User: The target is a WYL domain-containing protein from Bacteroidota, and the binder is a nanobody.
Target sequence: MIALLTDAIQSQLLIEFEYDGGLRVVEPHCHGTSSKGNHVLRAYQVDGYSSTGKMGWKLYDVSKITSITVQEEKFLTLRPDYSRGDKGMVSIYHEL
Starting nanobody, the first reference, numbered sequentially: EVQLVESGGGLVQAGGSLRLSCVASGITFKRFAHAWYRQPPGNERDWVATINRYGTNYADSVKGRFTVSRDNAKNTLYLQMNSLEPEDTATYYCWDAYHDIWGQGTLVTVSS

Predicted starting complex, target first:
């Protein structure tokens, strides 16, 4: 999982996965460890299920991610409100 | 370059209906989410509706009155607005999630 997410972030590739009973398509920007010790992924959701109906920034618990696939589609630019050093993470494995 | 062009806005009396269209040019719609947002005068841009592969979702304030749809073969997103109220007065924008692009907006004015 760590290597897969690192490669997807480095290559700026979309990823698709199941999360909380719904499929998500996201732009992975950063992953690391939260203050609770959970592996977390900061990603911008562009398609799929959302409990609020809104696309945009999400913080995913990687332990709840299943059926993950790296897509052929790339995102060429980072989202304008993305910031390095995600404050939801105490340690960062990889960030854009 | 991708452009999104909204149309169908105008002046309508309360209780009336309008249908907005958003046409993409320069590219085809991708398989990803599309949405309508609106910006009331003097306020922030608010989410209205999203359409994606799972179906549609609506803000509580428009549920039952608005319907979003799309025709990917025509690169067109639609918003059917029924039972319009003065608080629906806003500039309506379409958004393509994948390309992160917005249209120029179309003004909807609902008079009492």
């Amino acid at each position: 999982m760590i290597a897969l997410l690192t490669d997807a972030i480095q290559s700026q590739l979309l990823i698709e996965f199941e999360y909380d009973g719904g499929l998500r398509v996201v732009e992975p920007h950063c992953h690391g460890t939260s203050s609770k010790g959970n592996h977390v992924l900061r990603a911008y959701q562009v398609d799929g299920y959302s409990s609020t109906g809104k696309m945009g920034w999400k913080l995913y618990d990687v332990s709840k991610i299943t059926s993950i696939t790296v897509q052929e589609e790339k995102f060429l630019t980072l989202r304008p409100d993305y910031s390095r050093g995600d404050k939801g993470m105490v340690s960062i494995y990889h960030e854009l | 370059e991708v452009q999104l062009v909204e149309s169908g806005g105008g002046l309508v009396q309360a209780g009336g209906s309008l249908r907005l269209s958003c046409v993409a040019s320069g590219i085809t719609f991708k398989r990803f989410a599309h949405a309508w947002y609106r910006q009331p005068p003097g306020n922030e841009r608010d989410w209205v509706a999203t359409i994606n592969r799972y179906g549609t979702n609506y803000a509580d304030s428009v549920k039952g009155r608005f319907t979003v749809s799309r025709d990917n073969a025509k690169n067109t997103l639609y918003l059917q607005m029924n039972s319009l109220e003065p608080e629906d007065t806003a500039t309506y924008y379409c958004w393509d999630a994948y390309h992160d692009i917005w249209g120029q907006g179309t003004l909807v004015t609902v008079s009492s």
Everything said here about structure and binding is computed; none of it has been measured in a laboratory.
Take the mutation F32->Y first. F32 sits in CDR1 and packs on the target's L14, V25, V46, D47 and E73. Would you class its effect on binding as increased, decreased or unchanged?

Reply: Decreased, by prediction, so the reference stays as it is. Y32 keeps all of F32's packing and adds a hydrogen bond to the target's E73. Around it, though, the binder's R31 loses its salt bridges with E16 and E73 and its hydrogen bond to Q71, while the binder's K30 pairs with E73 instead. The likely cost is that rearrangement of charges, not the tyrosine's own contacts.

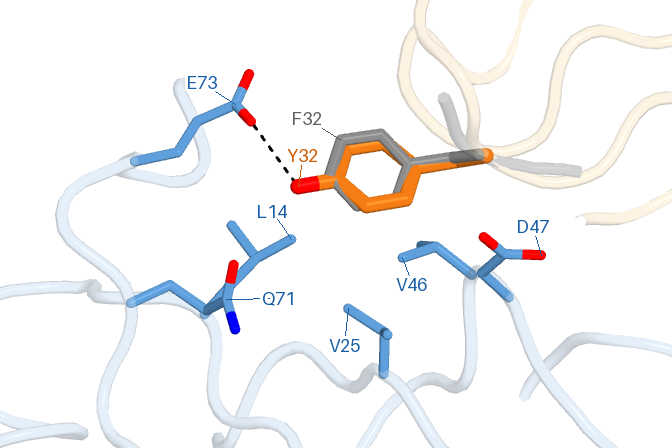
F32->Y in close-up, with the old side chain gray, the new one orange and the target's L14, V25, V46, D47, Q71 and E73 blue. Throughout, dashed lines are the polar contacts of just the one model drawn; the text counts only contacts that most of the models share.

User: Next, a double mutant: Y54->R in CDR2 with D100->T in CDR3. Y54 packs on the target's L23, G48 and Y49, and D100 forms a salt bridge with the target's R79. What affinity change do you expect?

Reply: A large predicted decrease; the reference is kept. The mutant's complex can't be placed with confidence, so there are no new contacts to describe. Threonine has no charge to pair with R79, and arginine brings charge to a spot where tyrosine was packing, so either mutation could hurt. The pair doesn't show which one does.

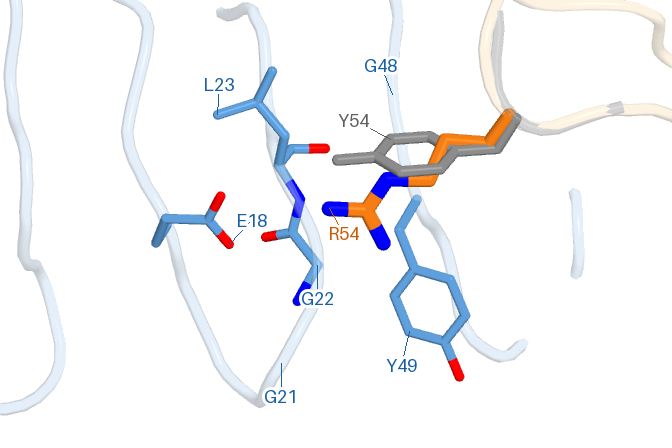
Y54->R laid onto the earlier design's pose, near the target's L23, G48 and Y49.

User: What's the binding outcome of T50->L? T50 is in CDR2, and its side chain hydrogen-bonds to the backbone of the target's G53.

Reply: A severe reduction, according to the prediction, and the reference doesn't change. Here too the predicted pose is too uncertain to read contacts from. This mutation is alone, so the loss belongs to it: leucine is bulkier than threonine and can't make the side-chain hydrogen bond to G53, which probably explains much of the damage.

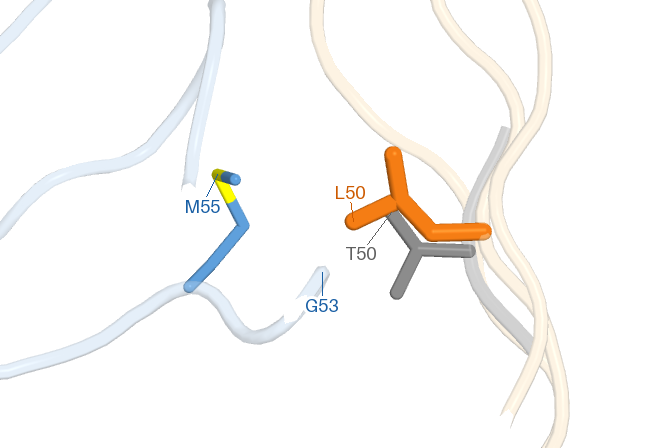
T50->L beside the target's G53 and M55.

User: Staying in CDR2, what's the verdict on N52->T? The N52 side chain hydrogen-bonds to the backbone of the target's G48.

Reply: Favorable: stronger predicted binding, and this mutant becomes the reference. T52 packs on G48 but no longer hydrogen-bonds to it, and R31 loses its salt bridge with the target's E16. On paper that is a net loss of contacts, so the contacts don't explain the gain.

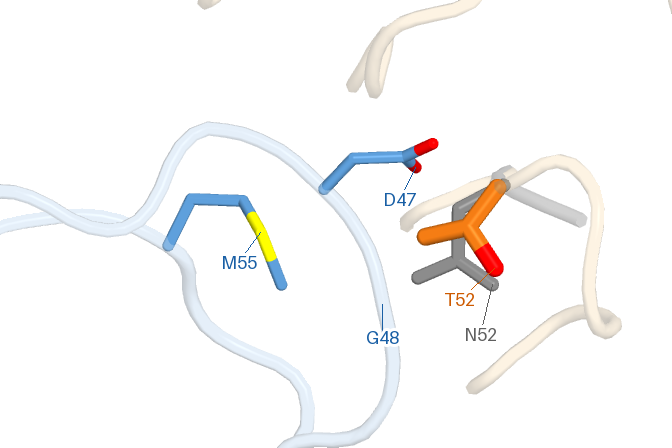
N52->T at the target's G48, with D47 and M55 nearby.

User: With T52 in place, suppose you try F32->L together with T50->M. F32 packs on the target's L14, V25, V46, D47 and E73, and T50 still hydrogen-bonds to the backbone of G53. What would you anticipate?

Reply: A steep decline in predicted binding, leaving the reference alone. No trustworthy pose comes out, so the new contacts are unknown. Methionine, like leucine before it, can't replace threonine's hydrogen bond to G53, and leucine gives up the aromatic ring at position 32. The two effects can't be separated here.

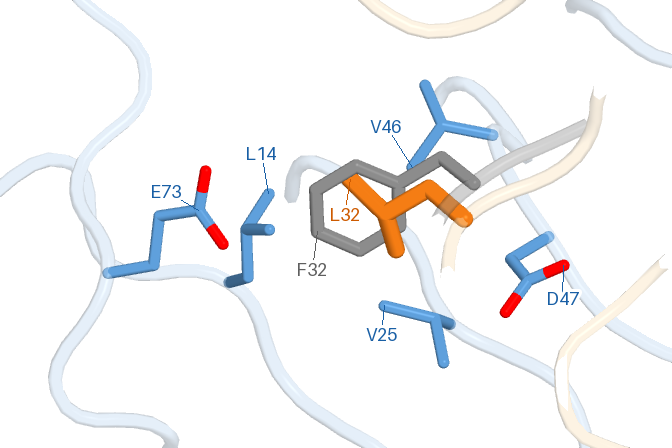
F32->L among the target's L14, V25, V46, D47 and E73.

User: Now R53->E in CDR2 with Y98->N in CDR3. R53 forms salt bridges with the target's E16 and D47. Y98 packs on L14, and it hydrogen-bonds to the backbone of K74 through its side chain and to R79 through its own backbone. Increased, decreased or unchanged?

Reply: Decreased, in the prediction, and the reference holds. E53 keeps only a backbone hydrogen bond to D47, with its negative charge now close to that residue's own. N98 retains the backbone hydrogen bond to R79 but loses the contacts with L14 and K74. F32 also loses its packing on V25 and E73. Repulsion at D47 is a plausible cause, though the loss at position 98 may contribute as much.

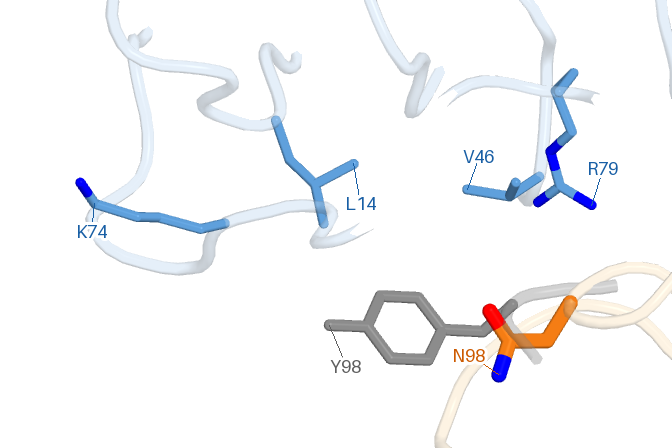
Y98->N near the target's L14, V46, K74 and R79.

User: What affinity change would you expect from Y54->V plus Y98->R? Y54 now packs on the target's L23 and G48, while Y98 has the contacts you just listed.

Reply: An increase, as predicted, so this double mutant is the new reference. R98 forms salt bridges with the target's E27 and E73, packs on F75, and keeps both hydrogen bonds, to K74 and R79. V54 packs on L23, G48 and Y49. Some packing by F32 and W95 is lost. The new charge pairs at position 98 are the likeliest source of the gain, but V54 may share in it.

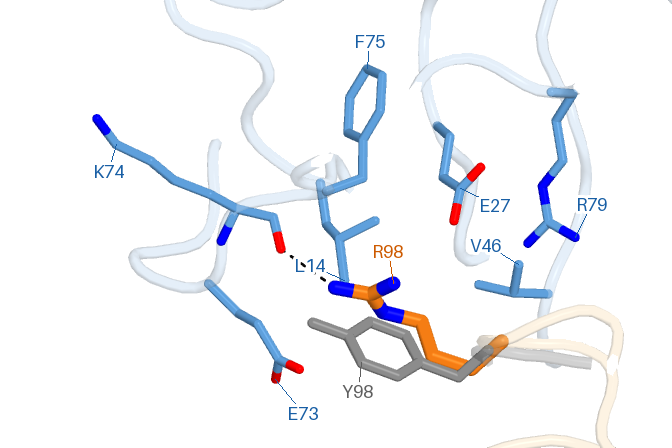
Y98->R with the target's E27, E73, K74, F75 and R79, and L14 and V46 close by.

User: What's the binding outcome of T50->K with N57->I, both in CDR2? T50 hydrogen-bonds to the backbone of the target's G53, and N57 packs on that same glycine.

Reply: A large predicted reduction; the reference stands. The pose is again too unsure to yield contacts. Lysine is long and charged where a small threonine sat against G53, which may be the main problem. Isoleucine at 57 hasn't been tried alone, so its share is open.

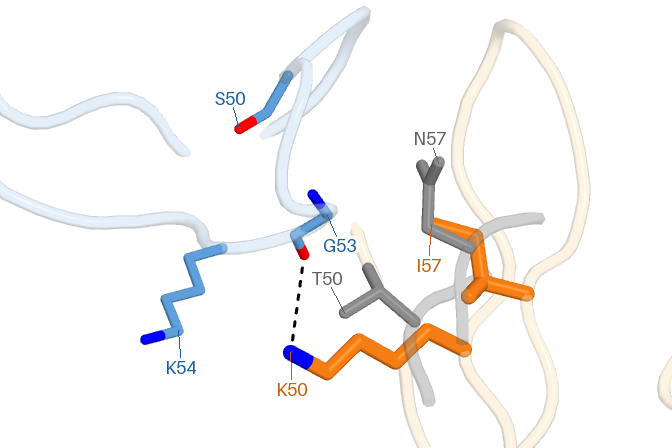
T50->K and N57->I by the target's S50, G53 and K54.

User: And the verdict on R31->H in CDR1 with T52->N in CDR2? R31 forms a salt bridge with the target's E73, and T52 packs on G48.

Reply: Unfavorable: weaker predicted binding, and the reference remains. H31 comes only marginally close to D47 and has no partner at E73. N52 regains the side-chain hydrogen bond to the backbone of G48 and still packs there, and F32 gains contacts with D47, yet none of this rescues the mutant. Losing the charge pair with E73 is a reasonable explanation, with asparagine at 52 possibly adding to it.

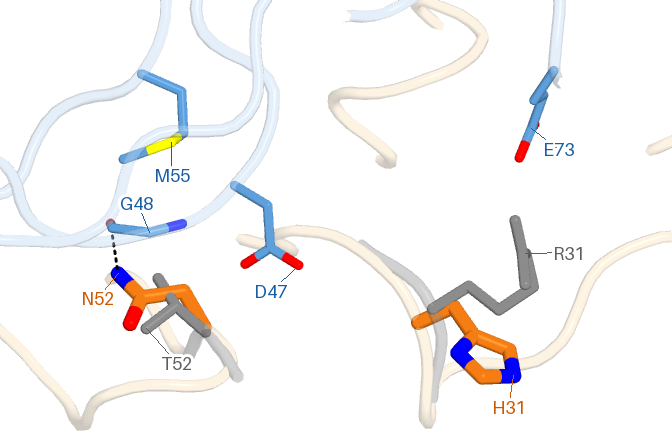
R31->H and T52->N near the target's D47, G48, M55 and E73.

User: If you tried V54->L in CDR2 and A97->Q in CDR3, what would you anticipate? V54 packs on the target's L23, G48 and Y49. A97 packs on V46 and M55, and its backbone hydrogen-bonds to R79.

Reply: A marked decline in predicted binding, with no change of reference. The mutant has no reliable pose. Glutamine is larger and more polar than alanine, a poor match for the close packing on V46 and M55, so it is the likelier culprit. Leucine at 54 can't be cleared, since the two were tried together.

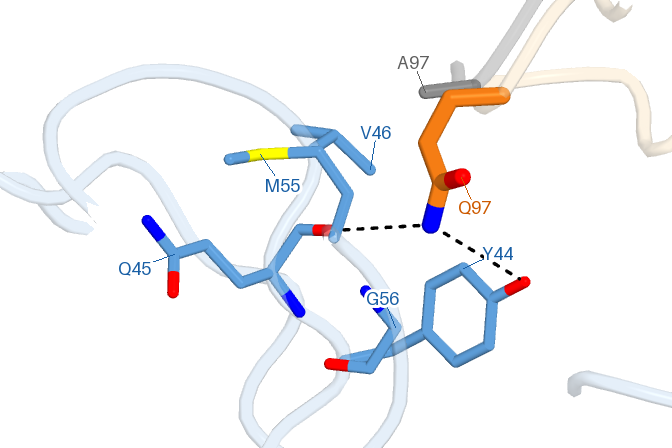
A97->Q near the target's Y44, Q45, V46, M55 and G56.

User: F32->Y returns, this time with K30->S, also in CDR1. In the current reference F32 packs on the target's L14, V46 and E73, and K30 has no steady contact with the target. Increased, decreased or unchanged?

Reply: Increased, by prediction, and this mutant takes over as the reference. Y32 packs on L14, V25, V46 and E73 and hydrogen-bonds to E73. S30 touches nothing steadily, while R53 gains packing and a salt bridge with D47. In the earlier F32->Y mutant, K30 paired with E73 as R31 let go of it; serine can't compete that way. That may be why tyrosine now fares better, although other positions have changed since then too.

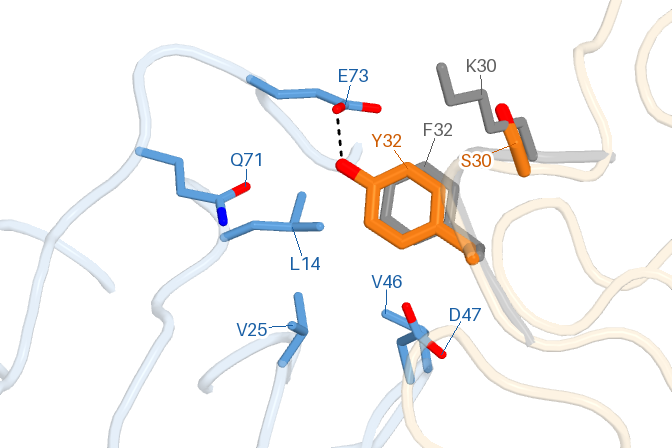
F32->Y and K30->S around the target's L14, V25, V46, D47, Q71 and E73.

User: What affinity change do you expect for T52->V? T52 packs on the target's G48.

Reply: A decrease, on the computed ranking, so T52 stays in the reference. V52 still packs on G48. Elsewhere, R53 loses its backbone hydrogen bond to D47 and its packing there, and V54 loses G48, while Y32 gains a hydrogen bond to Q71. Valine is close to threonine in size but lacks the hydroxyl, so polarity may matter here, though no direct contact of that hydroxyl shows why.

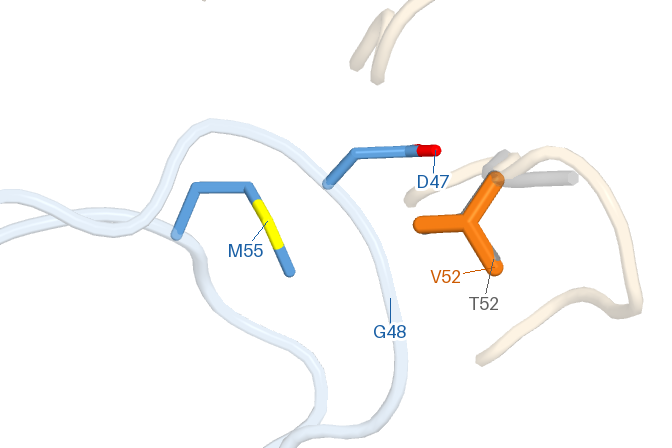
T52->V against the target's G48, with D47 and M55 alongside.

User: What's the binding outcome of H34->M in CDR1 with N57->D in CDR2? H34 has no steady contact with the target, and N57 packs on G53.

Reply: No meaningful shift is predicted, and the reference is retained. M34 makes no steady contact either, and D57 packs on G53 just as asparagine did. A33 loses its backbone hydrogen bond to D47, while Y32 gains packing on D47 and R53 on L23. Both mutations seem to leave the main contacts largely intact.

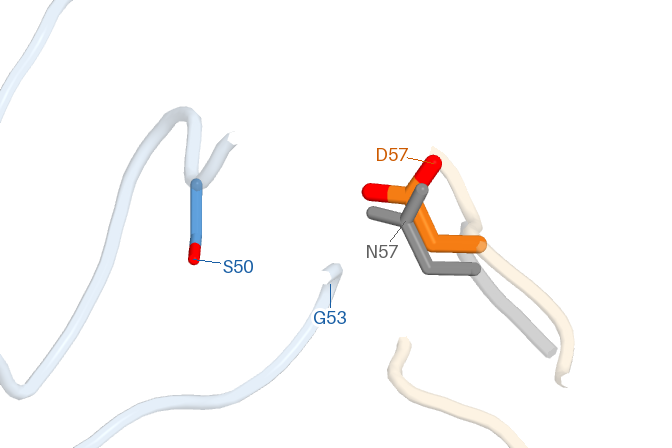
N57->D near the target's S50 and G53.

User: The verdict on N57->D with H99->R in CDR3, then? N57 packs on the target's G53, and H99 only grazes R79.

Reply: Indifferent: no real change in predicted binding, and the same reference carries on. D57 again packs on G53. R99 has no steady contact, perhaps because its charge matches that of R79. A33 loses its hydrogen bond to D47, and R53 and A97 each lose some packing, but R53 gains L23, and the overall ranking hardly moves.

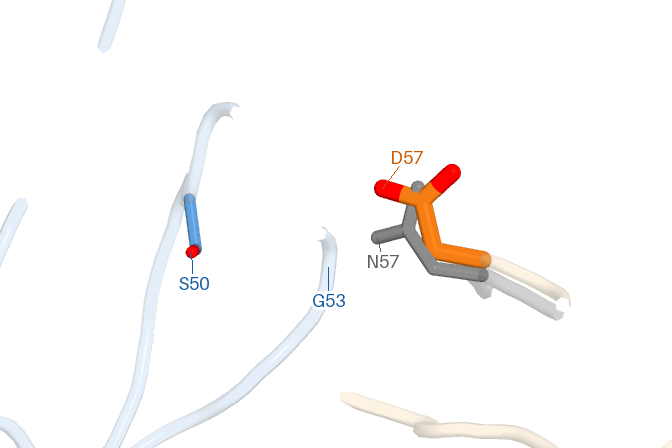
N57->D, from the mutant that also carries H99->R, by the target's S50 and G53.

User: If you tried N57->D alone, what would you anticipate? The asparagine packs on the target's G53.

Reply: Essentially no change in predicted binding, so N57 stays in the reference. D57 keeps the packing on G53, and the one other difference is that R53 also packs on L23. With nothing else mutated, this shows that the swap itself is close to neutral: the two side chains are similar in size, and the added charge finds no partner.

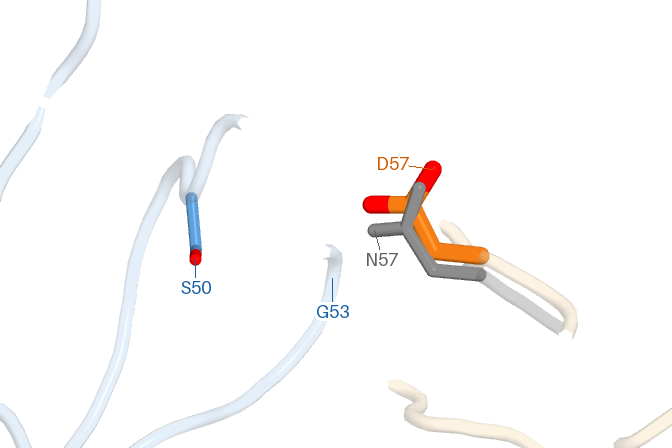
N57->D as a single mutation, beside the target's S50 and G53.

User: Next, R53->L in CDR2 with H99->N in CDR3. R53 packs on the target's D47, forms a salt bridge with it and hydrogen-bonds to it through its backbone. H99 barely reaches R79. Increased, decreased or unchanged?

Reply: Decreased, the prediction says, and the reference keeps R53. L53 packs on L23, D47 and G48 and preserves the backbone hydrogen bond, but it has no charge to pair with D47. That missing salt bridge is the likely reason. N99 makes no steady contact, so it probably matters less, though it wasn't tested separately.

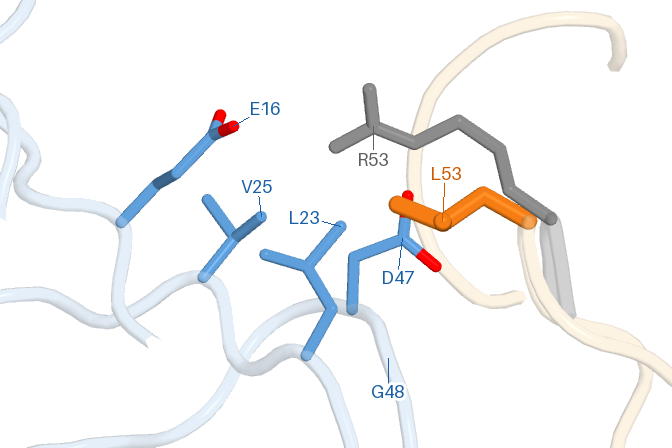
R53->L near the target's E16, L23, V25, D47 and G48.

User: What affinity change would Y32->G with T52->S bring? Y32 packs on the target's L14, V25, V46 and E73 and hydrogen-bonds to E73; T52 packs on G48.

Reply: A decrease, as modelled, and the reference is unchanged. G32 has only a backbone hydrogen bond to D47. S52 packs on G48 and hydrogen-bonds to its backbone, but R53 loses its salt bridge with D47 and R98 its packing on L14. The missing aromatic side chain is probably the larger loss, with the serine's effect unresolved.

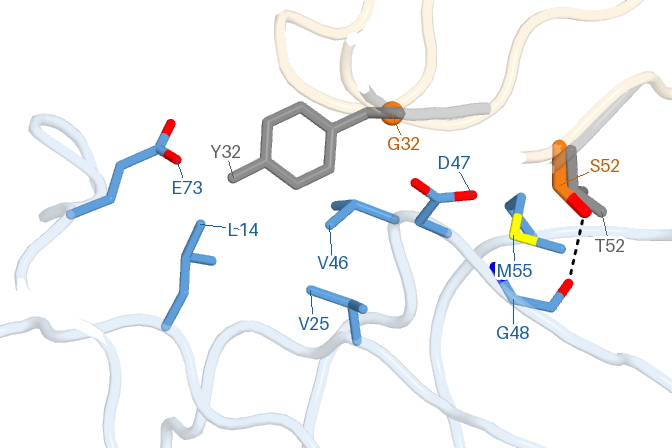
Y32->G and T52->S among the target's L14, V25, V46, D47, G48, M55 and E73.

User: Where does that leave the design, and what does this target want from a binder?

Reply: The best design is the K30->S, F32->Y mutant, which also carries N52->T, Y54->V and Y98->R. It is predicted to bind far better than the starting nanobody.
Final sequence: EVQLVESGGGLVQAGGSLRLSCVASGITFSRYAHAWYRQPPGNERDWVATITRVGTNYADSVKGRFTVSRDNAKNTLYLQMNSLEPEDTATYYCWDARHDIWGQGTLVTVSS

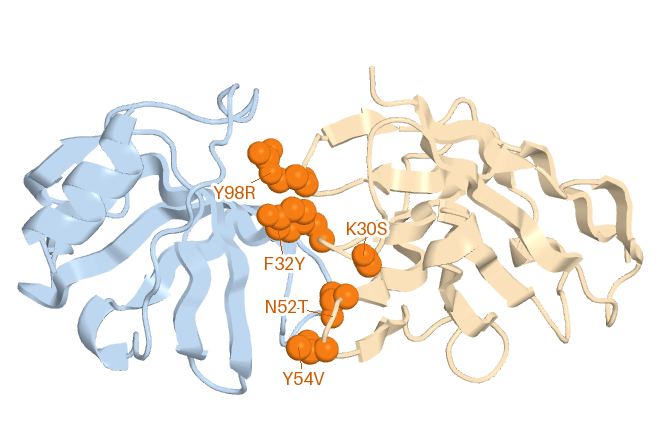
The whole final complex, with the target pale blue, the binder pale orange and the side chains that differ from the start shown as orange spheres.

The predictions favor positive charge facing the target's acidic residues. R31 pairs with E73, R53 with D47, and R98 with E27 and E73. Mutants that removed the charge at 31 or 53 are predicted to be weaker, each alongside a second mutation, so a neutral or acidic side chain there looks unwise.

Position 32 wants an aromatic side chain over L14, V25 and V46. Tyrosine can add a hydrogen bond to E73, but its benefit appears to depend on its surroundings: it ranked worse in the starting design and better later, alongside K30->S. Leucine and glycine both appeared in weaker mutants.

Position 50 wants a small side chain that can hydrogen-bond to the backbone of G53. Threonine does this, while leucine, methionine and lysine all came with large predicted losses, leucine on its own. At 52, threonine is favored over asparagine and valine in single swaps, for reasons the contacts leave unclear; serine was tried only alongside Y32->G.

Two other positions favor modest size. A97 fits against V46 and M55, and V54 packs on G48 and Y49. Larger replacements, tried at both together, fared much worse. D100 is worth keeping for its possible charge pairing with R79, though its loss was tested only alongside Y54->R. W47, on G53 and K54, and W95, on Y44 and M55, also help form the interface but were never varied.

Positions 34, 57 and 99 offer more freedom. N57->D is neutral by itself, and adding H34->M or H99->R to it changes little, so these look like places to adjust other properties rather than to seek affinity.